Designing a minibinder against a DUF4279 domain-containing protein

The target is a DUF4279 domain-containing protein from Burkholderiaceae.

Target sequence: MTNHPLAYATFHVMGNAVVPMFWTEYFSLSPDTAIAKGEPFVTPSGRLAGPGRVGLWGSSSKRFIHSNDLTPHLRFLVQRLNLARVDLPQVVAEKEVKLRFFCYWNTRSGDRVTDIPQDIRTMMEALGGTIEIDEYRD

Starting binder: MEIKVRRRPSLELLEKVIDSIKKRLVKLGKVDDPDDIEDWDFAGPASELYFFVKNGPLTSTFSFSDEELDELIEEVQ

The two are predicted to dock like this:
């Protein structure tokens, strides 16, 4: 009944200074989630909500990658957003935002271990960002 | 780098907690019909549990901290 994907990832730009339109233009990509702190935002159902309690720009791998492991989801996001671009650390600092990979992970009976590539961990550390696992189990 | 892991309850237990929260929101008069709860997710910088509730032309949110969620989990068990 609840047969859902066992893994997917979302790339976040987050913080009180997030201007979602800037990041949409910077990445040339419409986000799945766009919230400006203190302003109304649109829910997934198309309704106005707010005010936003936190700024958030989010782009998910969920609709595109069907692997039950995290690596394909993370590599997709790195490539789609071109996160290796040289100017990103400076833009992050200037815009006063934080970057995060927020990873859905179902460990089932505890027999699945997350597979986060070392190069992606090194990249996020260099950006001052984080990788967080939102871990579920059966 | 240190990877933060937020371990959630089992999916079965989480479903029970979600249902309990929906009933509580109705009982408190925050929601008229549990079907007006459009969605829920763990969201925001603190990865809190959020409920997105239709209220006429507006959507309101209710959030539960980790500590509040732990208490609700205990109550359901």
């Amino acid at each position: 009944m609840t047969n859902h994907p066992l893994a997917y990832a979302t790339f976040h730009v987050m913080g009180n200074a997030v201007v979602p339109m800037f990041w949409t233009e910077y990445f040339s990509l419409s986000p799945d989630t766009a919230i400006a702190k203190g302003e109304p935002f649109v829910t997934p159902s198309g309704r106005l909500a707010g005010p936003g309690r936190v700024g958030l720009w989010g782009s998910s791998s969920k609709r595109f990658i069907h692997s039950n492991d995290l690596t394909p989801h993370l590599r997709f996001l790195v490539q789609r957003l071109n996160l290796a671009r040289v100017d990103l650390p400076q833009v992050v600092a200037e815009k006063e935002v934080k970057l995060r990979f927020f990873c859905y992970w179902n460990t089932r009976s505890g027999d699945r271990v997350t597979d986060i590539p070392q190069d992606i961990r090194t990249m996020m550390e260099a950006l001052g960002g984080t990788i967080e696992i939102d871990e579920y189990r059966d | 780098m240190e990877i933060k892991v937020r371990r959630r309850p089992s999916l079965e237990l989480l479903e029970k907690v979600i249902d309990s929260i929906k009933k509580r929101l109705v009982k408190l008069g925050k929601v008229d019909d549990p079907d007006d709860i459009e969605d829920w997710d763990f969201a925001g910088p603190a990865s809190e549990l959020y409920f997105f509730v239709k209220n006429g032309p507006l959507t309101s949110t209710f959030s539960f901290s980790d500590e509040e969620l732990d208490e609700l989990i205990e109550e359901v068990q």

Every structure and binding outcome here comes from prediction, and nothing is measured.

In round 1, the I3V/S10G/D39N/F42W mutant is predicted to bind less avidly than the starting binder, which remains the parent sequence. Binder I3 nestles against target I116, R121, I131 and I133, while the other three positions make little or no contact. Valine may underfill that patch, but the mutant cannot be placed reliably enough to tell.

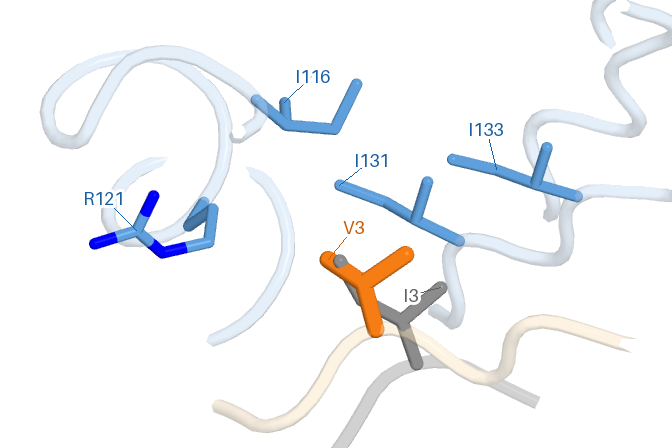
I3V, with the old side chain gray, the new one orange, and target I116, R121, I131 and I133 blue. Throughout, dashed lines are the polar contacts of just the one model drawn; the discussion ignores those that don't recur across predictions.

Round 2's V5T/R7V/L11K/S60H form is predicted to grip about as tightly as the parent sequence and is not kept. Binder R7's salt bridge to target E135 and L11's backbone bond to target R137 disappear. New polar contacts with target S45 and R47 may compensate.

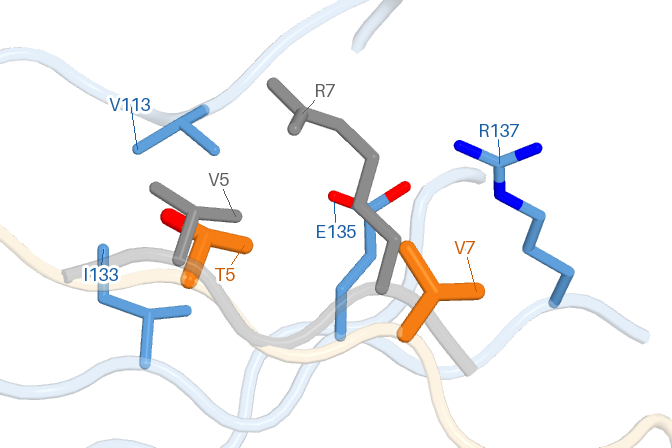
R7V and V5T beside target I133, E135 and R137.

I'd call round 3's R7M/P9V a heavy loser for predicted binding, with no dependable model of the complex. Losing binder R7's salt bridge is tolerated in round 2, so I suspect P9V: the proline makes no steady contact but may shape the loop after the first strand.

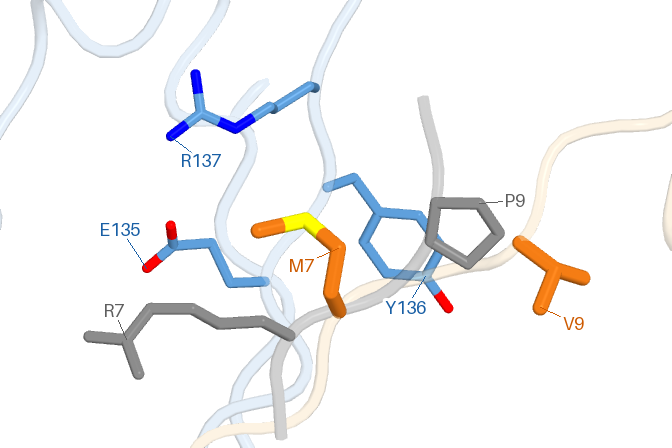
R7M and P9V with target E135, Y136 and R137.

With R6L/E38Q in round 4, the binder is expected to hold less firmly, and its placement becomes uncertain. In the parent sequence, R6 makes backbone bonds to target I133 and E135, and E38 forms a salt bridge with target R47. Either mutation could be responsible.

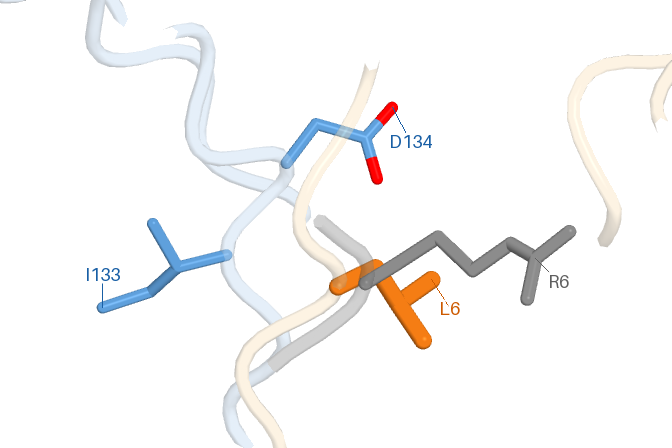
R6L near target I133 and D134.

Here is the call for round 5's V26I/D41E: predicted binding is up, and both mutations enter the parent sequence. Binder position 26 stays out of contact. Where D41 has no steady partner, E41 hydrogen bonds to target T43 and S45, suggesting that one extra methylene lets the carboxylate reach this loop.

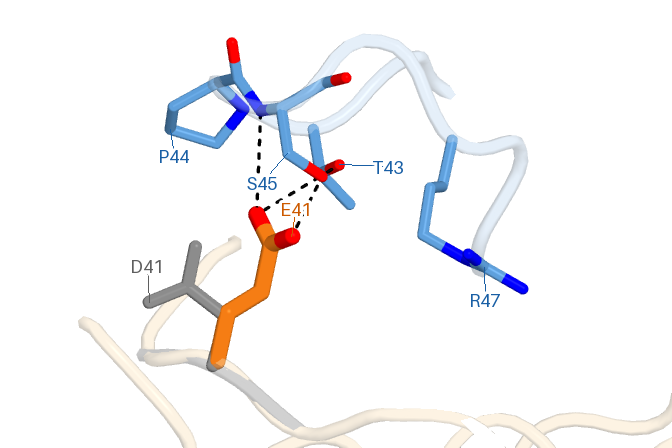
D41E with target T43, P44, S45 and R47, the old binder overlaid on the new pose.

Round 6's M1L/E38I/P45E/A46L mutant is predicted to bind more avidly and becomes the parent sequence. Binder L1 keeps methionine's contacts with target R121, E125 and I131. Binder E45 trades proline's packing for target H12 and F102, while L46 picks up target L56. These gains seem to outweigh losing E38's salt bridge to target R47.

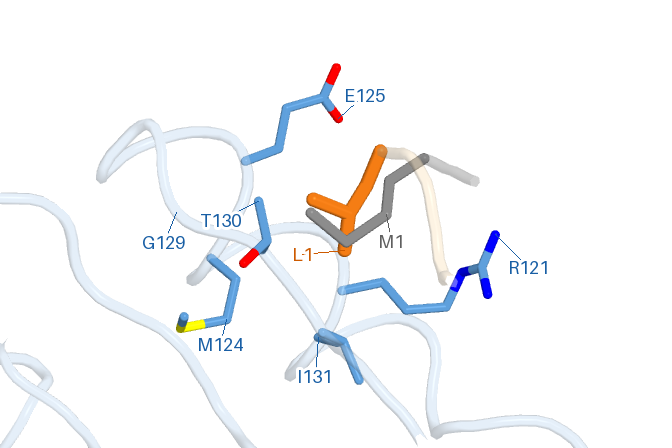
M1L among target R121, M124, E125 and I131.

In round 7, the R6H/G44I/T61D/S63D form is modelled as gripping far less tightly, without a trustworthy docked structure. In the parent sequence, R6 bridges to target E132 and D134, and S63 hydrogen bonds to target R53. Disturbing those contacts could hurt, as could replacing a loop glycine with bulky isoleucine.

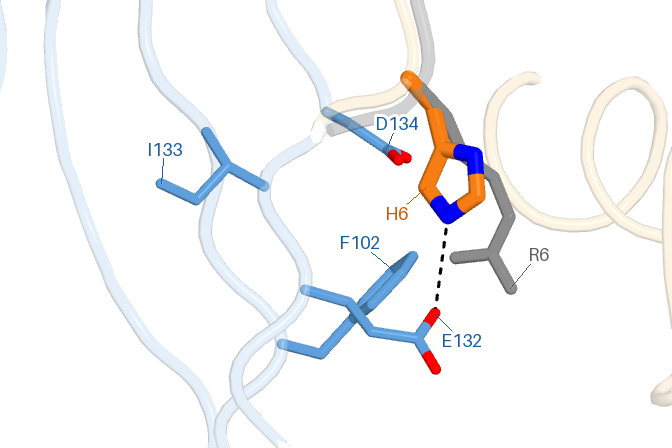
R6H with target F102, E132, I133 and D134.

I'd call K4N/R7M/E41M/F52R, in round 8, a big predicted loser. Binder N4 preserves the backbone pairing, but M41 forfeits the hydrogen bonds to target T43 and S45, M7 drops the salt bridge to target E135, and R52 puts positive charge beside target R47. Lost polar contacts plus repulsion are a plausible explanation.

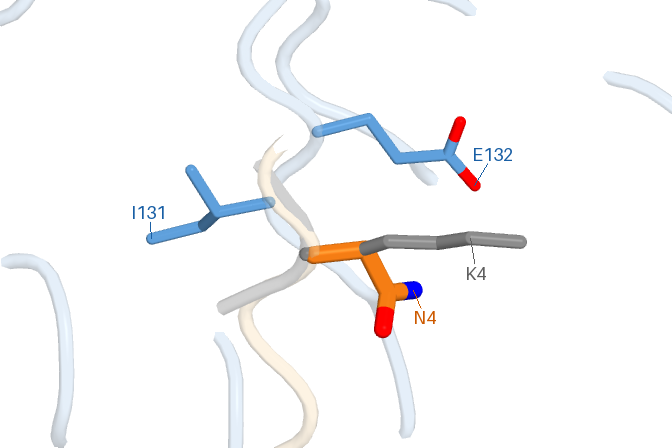
K4N beside target I131 and E132.

With I3F/R7V/Y50I/F52W in round 9, the binder is predicted to hold more firmly, and all four carry forward. Binder F3 covers target I116, I131 and I133, and W52 adds packing against target T43 and a hydrogen bond to the target L48 backbone, which phenylalanine's ring cannot donate. Binder V7 sheds both attraction to target E135 and repulsion from target R137, while position 50 shifts from target F41 and T43 to A49. The credit is inseparable.

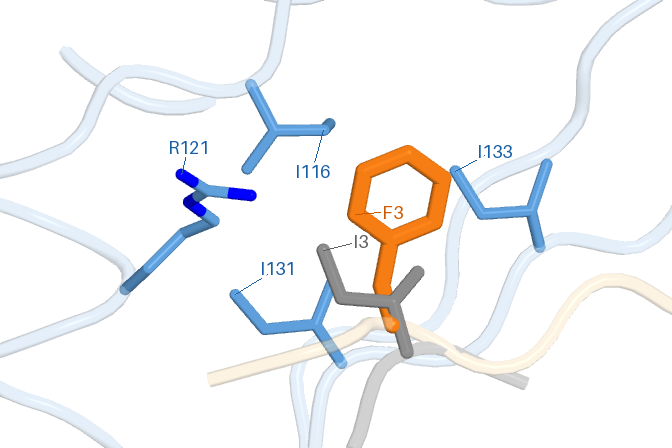
I3F among target I116, R121, I131 and I133.

The call for K4Q/E45I in round 10: predicted binding is sharply down, and no convincing complex emerges. Isoleucine cannot replace binder E45's side-chain hydrogen bond to target H12. That seems the likelier cost, since K4 pairs through its backbone.

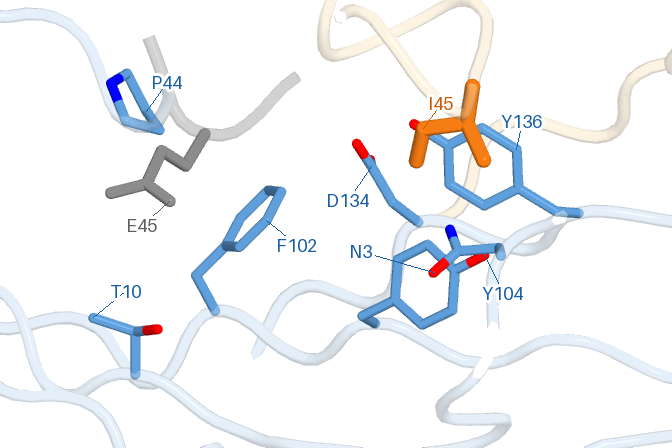
E45I overlaid on the earlier pose, with target T10, P44, F102 and Y104.

Round 11's K4V/S63T mutant is expected to bind far less avidly, again without a reliable placement. Binder K4 pairs with target I131 and I133, and S63 bonds to target R53 through both backbone and side chain. Branching might crowd either site, but the contacts do not settle it.

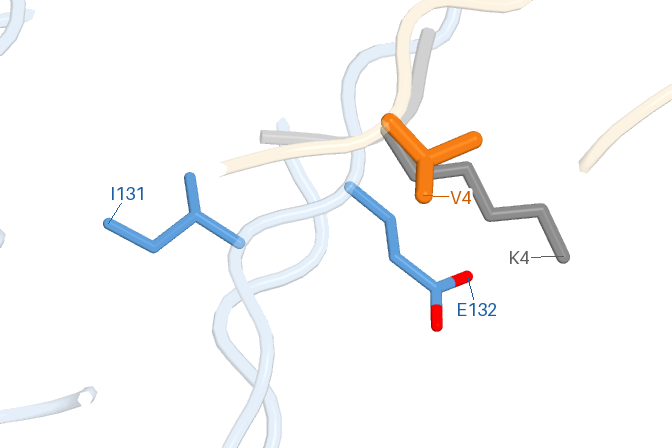
K4V beside target I131 and E132.

The V5I/S10T/D39A/A43V form in round 12 is predicted to grip more tightly and takes over as the parent sequence. Binder I5 stays on target I133, T10 only grazes target D138, and V43 extends from target P44 onto T43. Binder A39 still rests against target R47 without the salt bridge. Snugger packing may explain the gain, including new contacts from binder E45 to target T33 and L56.

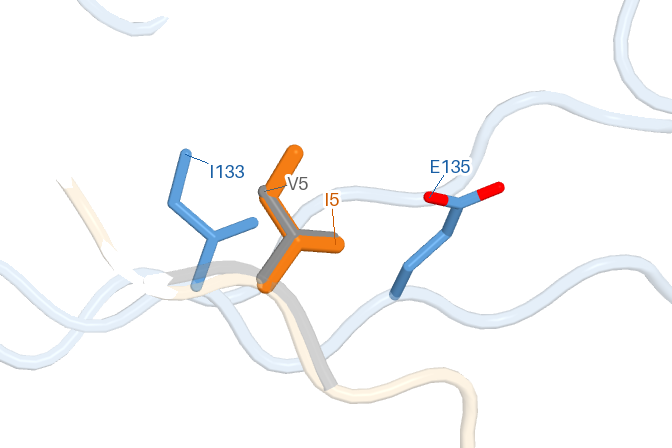
V5I with target I133 and E135.

I'd call round 13's K4V/E74K about neutral for predicted binding, so the parent sequence stands. Binder V4 loses contact with target E132 but retains the backbone pairing, and position 74 has no steady partner. This tolerance points toward S63T as the trouble in round 11, although the parent sequence differs.

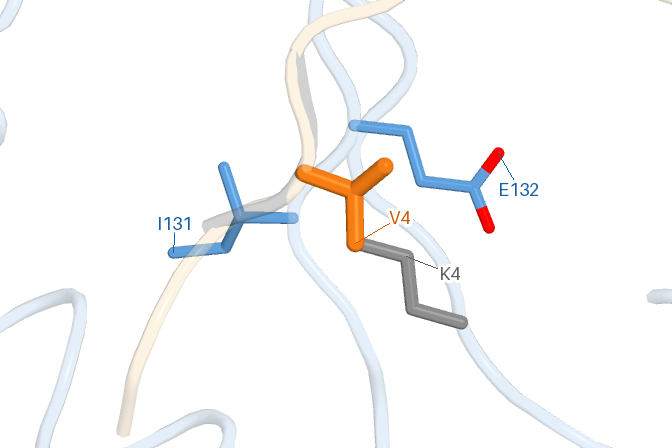
K4V with target I131 and E132.

With K4W/R6S/E48P/F64L in round 14, the modelled hold is far weaker and the binding geometry unresolved. Proline removes binder E48's salt bridge to target R53 and may distort its strand. Two strand-pairing residues also change, as does F64, which only brushes target R53, so the cause is uncertain.

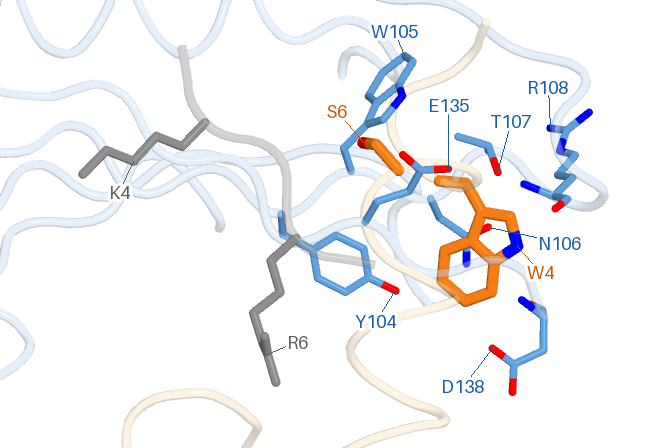
K4W and R6S overlaid on the earlier pose, with target Y104, W105, N106 and E135.

The call for round 15's L1H/R6Y/A39R/L46D: predicted binding is far down, with no credible bound arrangement. Judging from the parent sequence, binder D46 would put charge against hydrophobic target I35 and F41, and R39 would face target R47. Binder H1 may also fit less well than leucine against target M124 and I131.

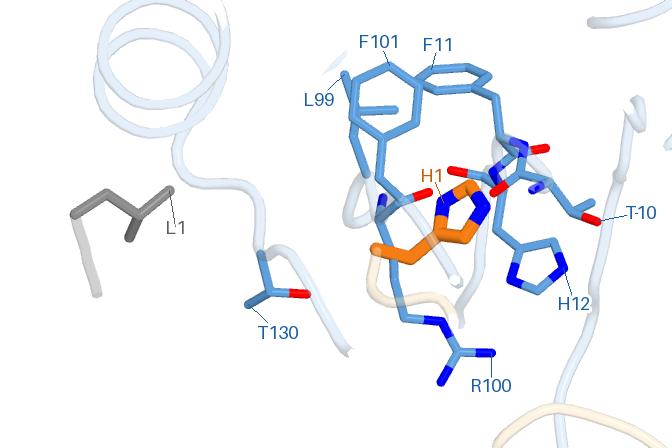
L1H overlaid on the earlier pose, with target F11, H12, R100 and T130.

In round 16, the A39E/E45A/L46Q/E48L mutant is predicted to bind less avidly. Binder A45 keeps only its backbone bond to target R100, giving up target H12, T33, L56 and F102. Target R53 loses its salt bridge to binder E48 and its bonds to binder S63. New bonds from Q46 to the target backbone at R53 and V54 apparently cannot compensate.

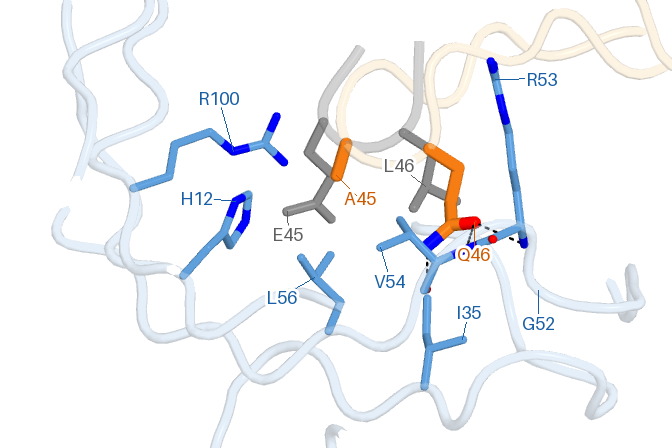
E45A and L46Q with target H12, I35, R53, V54 and R100.

Round 17's L1N/R8N/V43Y/W52Q form is expected to grip far less tightly. Binder N1 swaps leucine's packing for a hydrogen bond to target E125, N8 loses the salt bridge to target D134, and Q52 leaves target T43. Binder Y43 does reach target I35 and F41, but the losses seem to dominate.

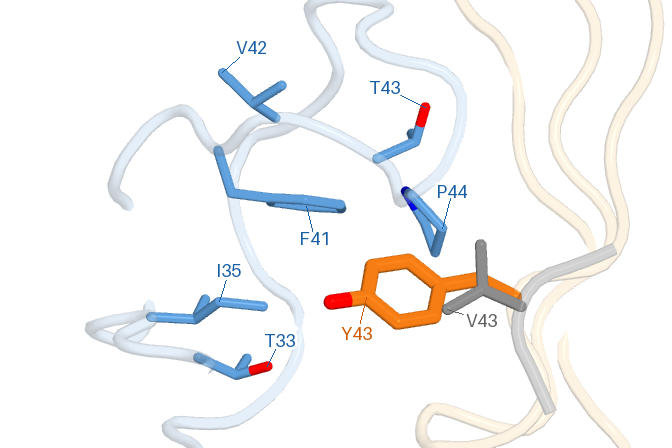
V43Y with target I35, F41, T43 and P44.

The best design is therefore round 12's, which accumulates the mutations from rounds 5, 6, 9 and 12. It has a confidently modelled interface and is predicted to bind far better than the starting binder.

Final sequence: LEFKIRVRPTLELLEKVIDSIKKRLIKLGKVDDPDDIIAWEFVGELSELIFWVKNGPLTSTFSFSDEELDELIEEVQ

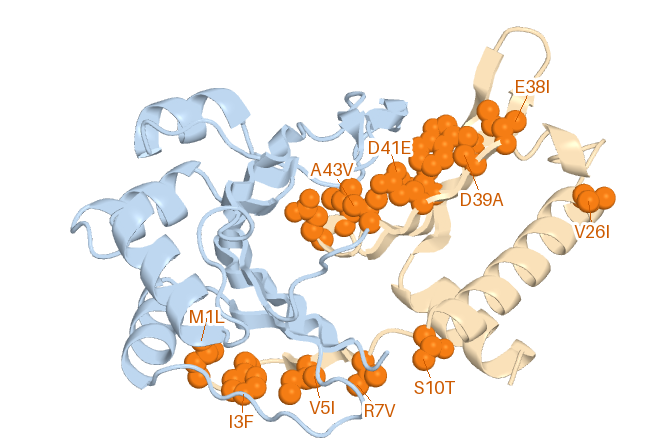
The final complex, with the target pale blue, the binder pale orange and side chains changed from the start as orange spheres.

The predictions favor a binder that pairs its backbone, at positions 4, 6 and 8, with the target strand at I131, I133 and E135. Alongside that pairing, they favor hydrophobic side chains at binder 1, 3 and 5, covering target I116, M124, I131 and I133, and arginine at 8 opposite target D134. Binder positions 4 and 7 can accept valine.

Around the target loop from F41 to L48, the favored binder offers glutamate at 41 for hydrogen bonds, valine at 43 and leucine at 46 for packing, and tryptophan at 52 for both. Binder E45 suits target H12 and T33, while binder E48 and S63 engage target R53. Salt bridges to target R47 and E135 look dispensable.

The predictions argue against positive charge near target R47, polar replacements at binder 1 or 46, removing the carboxylates at 41, 45 or 48, and disturbing binder P9, G44 or S63. Every round changes several residues together, so each of these single-position preferences remains an inference.